Mutations in a minibinder directed at a FabA-like protein from Rhodococcus

The edge of a β-strand offers backbone groups that need hydrogen-bond partners, while the nonpolar side chains beside it are best shielded from water. A binder for this site on a FabA-like protein from Rhodococcus must address both, amid several charged residues. All structures and effects on binding described here are computed predictions, and none has been measured.

Target sequence: MSAATPVATAIVIRPDADGAFEGSMVVDPDDPIFAGHYPGFPIYPGVCLAEVAHRVALTALGRPDIRLAEIESSRFLYPIAPGDRLLISGKAIGMRCAVDIHVAHQPQPVRAARVRLSFRSEDE

Starting binder, 92 residues: DREAYYFEVEFSIKKEGGHIILRVRGKDPNAPENSLFSFFVSAPVDDEGLEKFVKKVLDKFDSAFGYSYYYDESRELLRKLLLSFLRAVEKD

Folding the sequences together gives this model.
């Protein structure tokens, strides 16, 4: 079994208007994180969702040489299971990004996370 | 029936006064006025302090969720990820 990274799944993002964006990913049902989180009741960890949001925000901001300054807030509102399809949307303005994550469900998506991040330039 | 056993989690990571402040709160969506757990941890902004801080945070999660102590690959993956966030916030 190969070593896994915390967030190895490709995240596809398409820009929209005024710094808005949307995208998606599928939670890998074979992600090794599920072995310990939690046996018999697998739930994608909130910290992993924060990394999804972090990577999405970096892509959406599109600026060289920035790094995370704060996780200003994050809320994890609905459990995400192996194989879930995540619908990602948000808005990037200046050095801040808001990311919303929904699980694709019938009859409508369910909000699973809201993350707000700020960044700073490494250039000073 | 995954909705029956879910609770909401809020958390933030900020730097203040040479310390990193992590706030975590778990809430029962059926009784939102009641916290299931809440903790606040600060650590010095240096590599040695961050390692101790991450261990303390993970120990609090294990305690809050009543989860097994045995060290496994899942806990190590979470440790690395949390540490990476903290190091990004630490850097001036």
């Amino acid at each position: 079994m190969s070593a896994a990274t915390p967030v190895a799944t490709a995240i596809v993002i398409r820009p929209d208007a005024d710094g808005a964006f949307e995208g998606s990913m599928v939670v890998d049902p074979d992600d090794p994180i599920f072995a310990g989180h939690y046996p018999g009741f697998p739930i994608y960890p909130g910290v992993c969702l924060a990394e999804v949001a972090h990577r999405v925000a970096l892509t959406a901001l599109g600026r060289p040489d920035i790094r995370l300054a704060e996780i200003e807030s994050s809320r994890f509102l609905y459990p995400i299971a192996p194989g879930d399809r995540l619908l990602i949307s948000g808005k990037a303005i200046g050095m801040r990004c808001a990311v919303d994550i929904h699980v694709a469900h019938q009859p409508q998506p369910v909000r699973a996370a809201r993350v707000r991040l700020s960044f700073r330039s490494e250039d000073e | 029936d995954r909705e029956a056993y879910y609770f909401e989690v809020e958390f933030s990571i900020k730097k203040e006064g040479g310390h990193i402040i992590l706030r975590v709160r778990g809430k029962d969506p059926n009784a939102p006025e009641n916290s299931l757990f809440s903790f606040f941890v600060s650590a010095p902004v240096d590599d040695e302090g961050l390692e101790k801080f991450v261990k303390k945070v993970l120990d609090k999660f294990d305690s809050a969720f009543g989860y097994s102590y045995y060290y496994d690959e899942s806990r190590e993956l979470l440790r690395k990820l949390l540490l990476s966030f903290l190091r990004a916030v630490e850097k001036d």

In the starting model, the binder's first strand pairs with target residues Ile71 to Phe76, and its second helix lies across the neighbouring surface. Each design is made from the template, meaning the best design so far, and compared with it.

The Phe85Arg variant is predicted to be a far worse binder than the template. In the binder's second helix, Phe85 rests against target Val47, Ala50, Glu51, His54, Leu68 and Ile71. The arginine variant cannot be placed reliably, but the cost of burying a charge in this largely nonpolar pocket is a plausible cause.

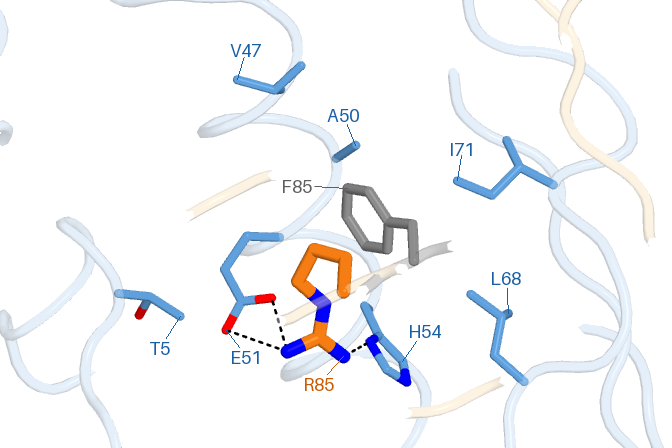
Phe85Arg, with the old side chain in gray, the new one in orange and target residues, including Ala50, His54 and Leu68, in blue. Each close-up shows one of several predicted models, with close polar atoms joined by dashes; the description keeps to bonds found in a majority of the models.

The predicted effect of Ile13Pro is much weaker binding. Binder Ile13, in the first strand, meets target Ile71 through both side-chain contact and a backbone hydrogen bond. Proline lacks an amide hydrogen and fits strands poorly, so it probably disrupts this pairing, although the resulting arrangement is uncertain.

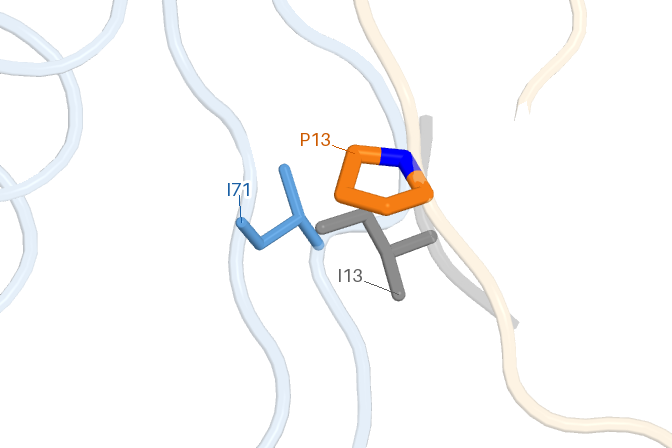
Ile13Pro beside target Ile71.

When Arg2Glu is introduced, predicted binding declines. From the binder's N-terminal loop, Arg2 lies against target Tyr78 and Pro79, hydrogen-bonds to the Pro79 backbone and forms a salt bridge with Asp84. Glutamate keeps no lasting contact, and Asp84 may repel it.

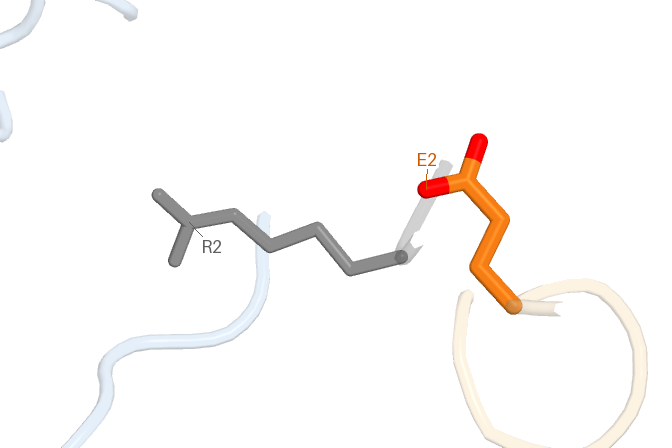
Arg2Glu, with the old binder overlaid on the new pose and no target residue near enough to draw.

Carrying Leu81Phe, the modelled complex appears about as stable as the template. Binder Leu81, in the second helix, touches target Pro6, Val47, Cys48 and Glu51, whereas phenylalanine reaches Thr5, Val47, Ala50 and Ile71. Elsewhere, binder Asp92 gains a salt bridge to target Arg67, while binder Ser74 loses hydrogen bonds. These changes may cancel, and leucine is retained.

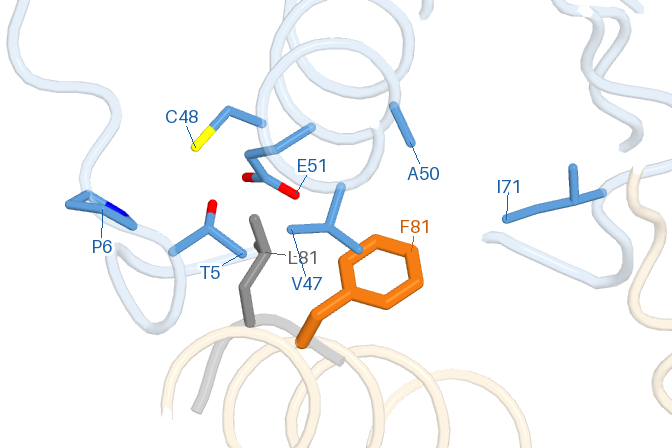
Leu81Phe among target residues including Val47, Cys48, Ala50 and Ile71.

With Ser74Glu, predicted affinity stays roughly where it was. Ser74, early in the same binder helix, hydrogen-bonds to the backbone of target Pro32, Ile33 and Gly36, while glutamate merely leans on Gly36. Those bonds may therefore add little net stability. The template is unchanged.

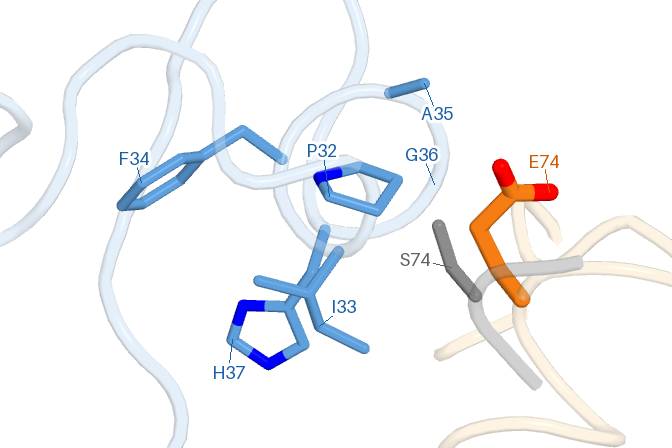
Ser74Glu beside target Pro32 through His37.

The Arg2Gln variant is expected to bind less well than the template. Glutamine, like glutamate, loses the hold on target Tyr78, Pro79 and Asp84. Since a neutral replacement also suffers, the loss of arginine's reach and positive charge seems to explain both results better than repulsion alone.

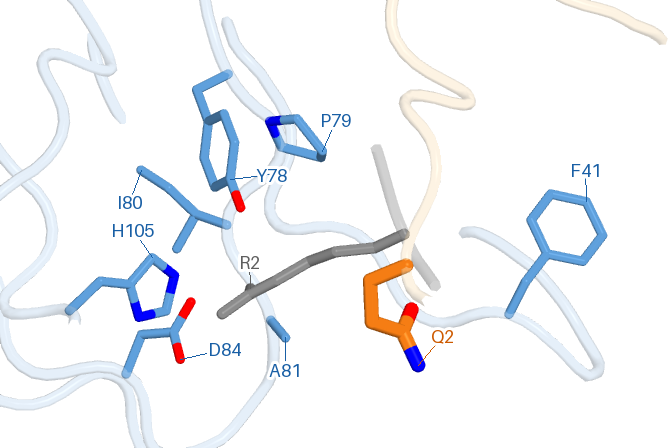
Arg2Gln with target residues including Tyr78, Pro79 and Asp84.

Phe85Lys is predicted to weaken binding. Lysine forms a salt bridge with target Glu51 and a hydrogen bond with His54, but gives up the ring's contacts with Val47, Ala50, Leu68 and Ile71. The penalty is smaller than with arginine, yet both results suggest that charge cannot substitute for filling this pocket.

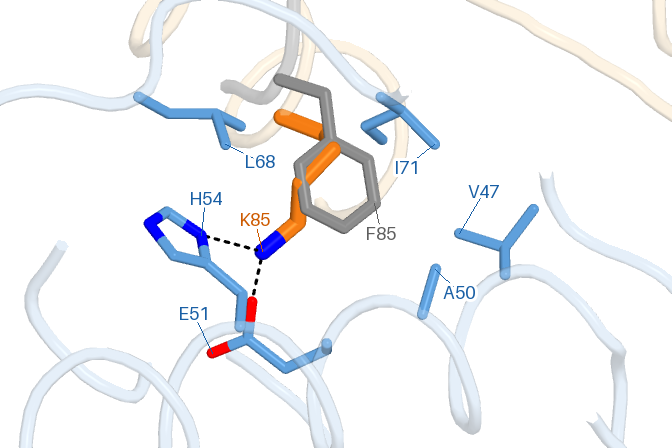
Phe85Lys with target Glu51, His54 and their nonpolar neighbours.

When Lys14Asn enters the template, computed binding declines sharply. Lys14, in the binder's first strand, lies against target Glu70 and Glu72, and no dependable pose emerges for the variant. Asparagine removes a positive charge near these acids and is less suited to a strand, either of which could contribute.

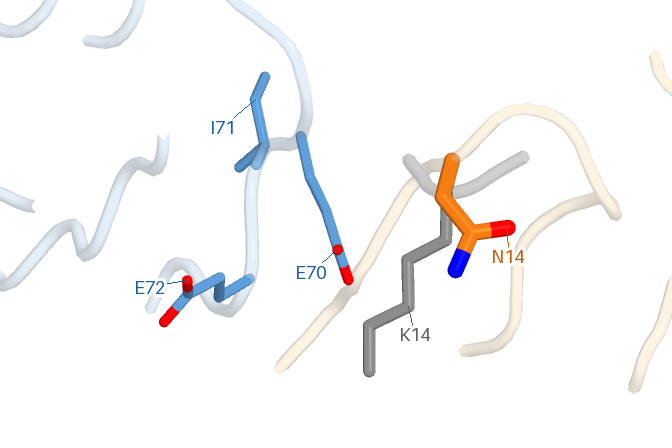
Lys14Asn opposite target Glu70, Ile71 and Glu72.

With Leu82Ala, the modelled complex appears less stable. Leu82, in the binder's second helix, only grazes target Val47, and alanine makes no persistent contact, so direct interactions explain little. Binder Tyr67 and Ser74 also lose contacts, suggesting that leucine helps position the helix and the preceding loop.

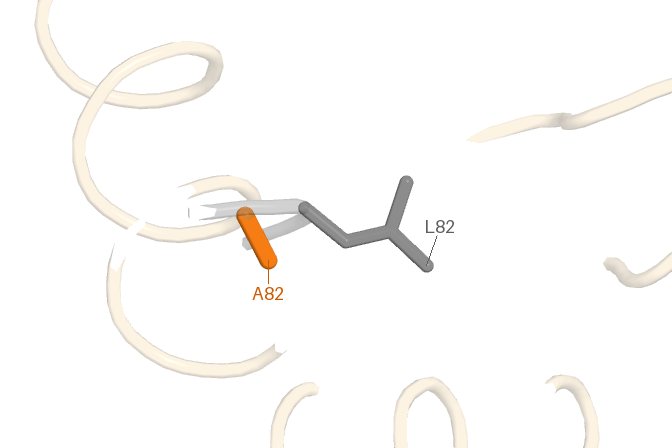
Leu82Ala, with no target residue close enough to be shown.

With Val89Ile, predicted affinity rises. Near the end of the binder's second helix, valine only brushes target Leu68, Ala69 and Glu70. Isoleucine, one carbon larger, sits against Leu68 and Ala69, and binder Leu82 now engages target Val47. Closer nonpolar packing probably accounts for the gain, and this design becomes the template.

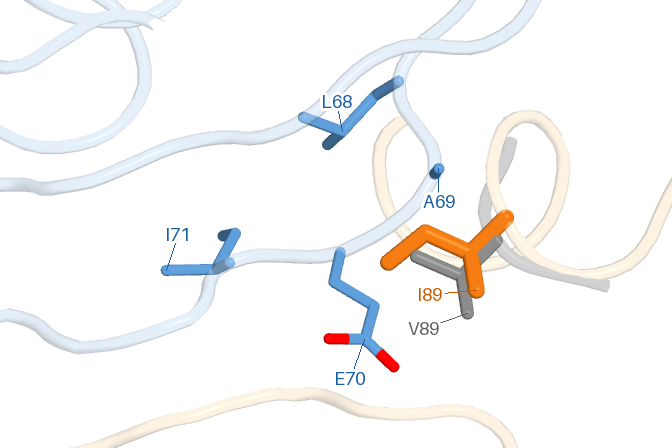
Val89Ile beside target Leu68 through Ile71.

The Ala88Tyr variant is predicted to be a poorer binder than the new template. Ala88, in the same binder helix, hydrogen-bonds through its backbone to target Arg67. Tyrosine trades that bond for contacts with His54 and Leu68, and its bulk may keep the helix from seating closely.

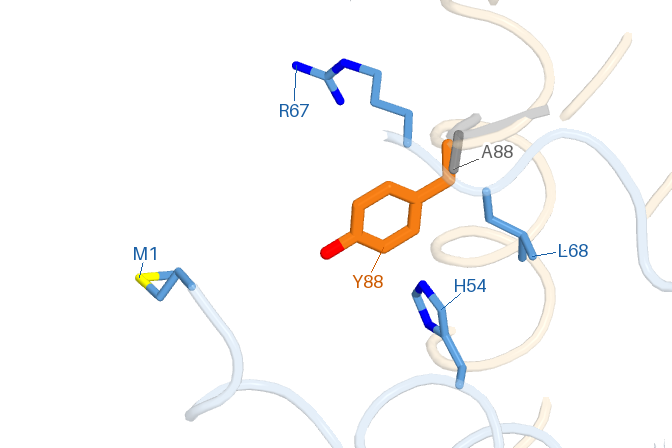
Ala88Tyr with target Met1, His54, Arg67 and Leu68.

The computed effect of Ile89Leu is weaker binding. Both isomers touch target Leu68 and Ala69, so the local contacts do not explain the difference, although binder Lys14 loses contact with target Glu72. Branching at the β-carbon may give isoleucine the better fit.

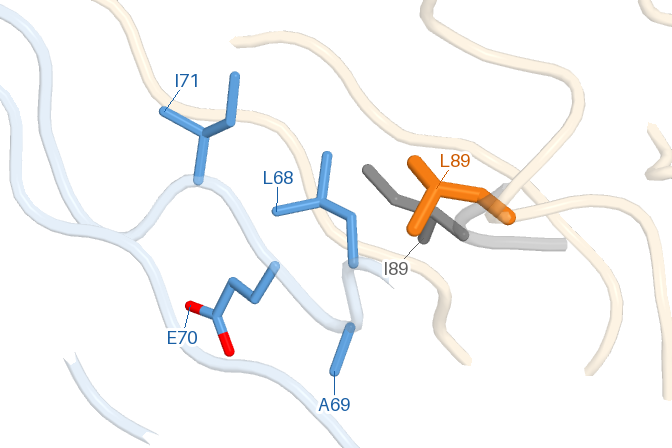
Ile89Leu alongside target Leu68 through Ile71.

When Phe11Met is introduced, predicted binding holds about steady. Phe11, in the binder's first strand, contacts target Ala50, Ile71, Ser74 and Phe76. Methionine keeps the backbone pairing with Ser74 and the packing against Phe76, so a flexible nonpolar side chain apparently suffices. The template keeps phenylalanine.

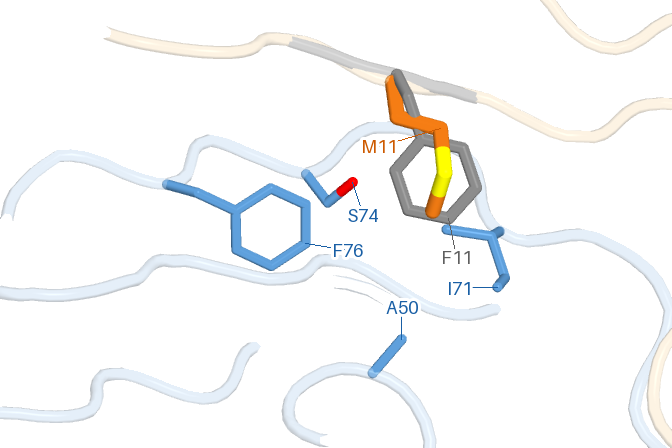
Phe11Met with target Ala50, Ile71, Ser74 and Phe76.

Carrying Val9Thr, the computed complex appears more stable than the template. This residue in the binder's first strand keeps its backbone hydrogen bond with target Phe76 but no longer packs against it. Hydrogen bonds appear elsewhere, from binder Tyr6, Phe11 and Lys15 to target Phe76, Ser74 and Glu70, respectively. Threonine preserves the β-branching that suits a strand and may let the whole edge align better. The mutation joins Val89Ile in the template.

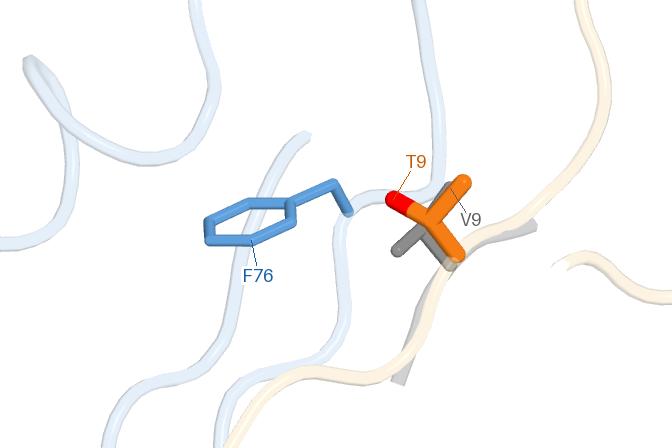
Val9Thr next to target Phe76.

With Ile89Tyr, predicted affinity falls steeply. Tyrosine contacts target Ala69 and Glu70, losing the packing against Leu68 and a backbone hydrogen bond that Ile89 makes to Arg120 in this template. Hydrogen bonds from binder Phe11, Lys15 and Lys91 also disappear, suggesting that the ring is too large and disturbs both helix and strand.

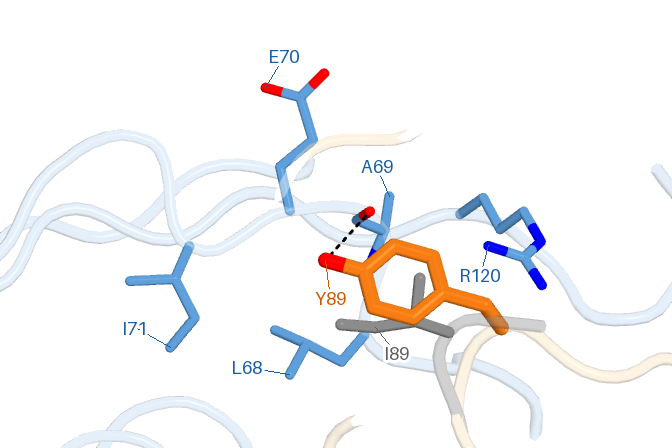
Ile89Tyr with target Leu68 through Ile71 and Arg120.

The Ala88Val variant is modelled as a worse binder than the template. The backbone of binder Ala88 now bonds to target Arg120, whereas valine loses that bond and only skims Arg67 and Leu68. Together with the tyrosine result, this suggests that the position suits a small residue that readily forms a helix.

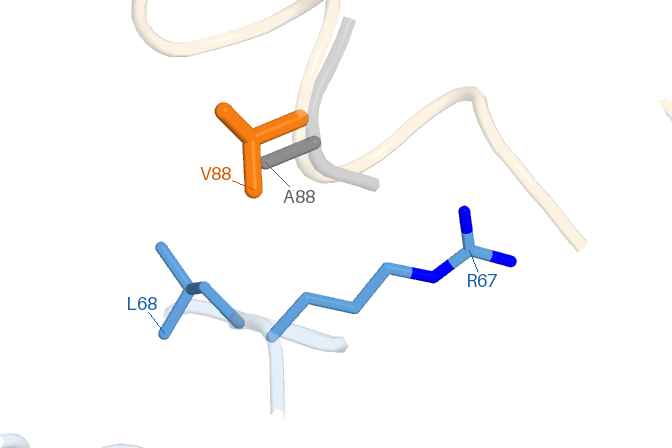
Ala88Val near target Arg67 and Leu68.

The best design overall is Val9Thr/Val89Ile, which is predicted to bind far better than the starting binder.

Final sequence: DREAYYFETEFSIKKEGGHIILRVRGKDPNAPENSLFSFFVSAPVDDEGLEKFVKKVLDKFDSAFGYSYYYDESRELLRKLLLSFLRAIEKD

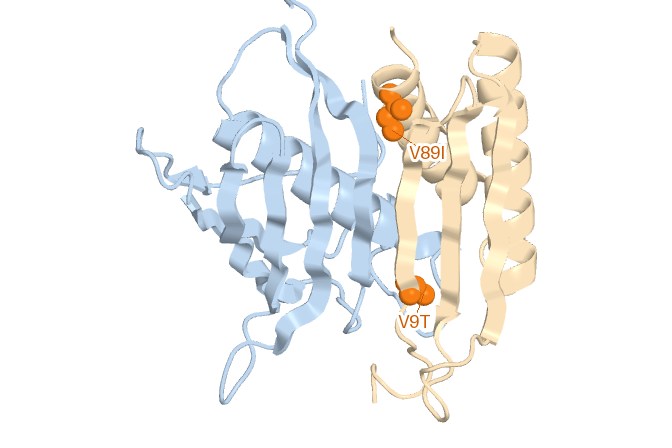
The whole final complex, with the target in pale blue, the binder in pale orange and the Val9Thr/Val89Ile side chains as orange spheres.

For this target, the predictions favor a binder strand whose positions 9, 11 and 13 pair with the backbone of target Phe76, Ser74 and Ile71. Threonine is preferred to valine at 9, phenylalanine or methionine serves at 11, and proline should be avoided at 13. They also favor long, positive side chains near the target's acids, with binder Arg2 at Asp84 and binder Lys14 beside Glu70 and Glu72.

On the binder's second helix, the predictions favor closely fitted nonpolar residues: phenylalanine in the pocket at 85, leucine at 82, alanine at 88 and isoleucine at 89. Positions 74 and 81 appear more tolerant, accepting glutamate and phenylalanine, respectively. The changes to avoid are a positive charge at 85, truncation at 82, added bulk at 88, and leucine or especially tyrosine at 89.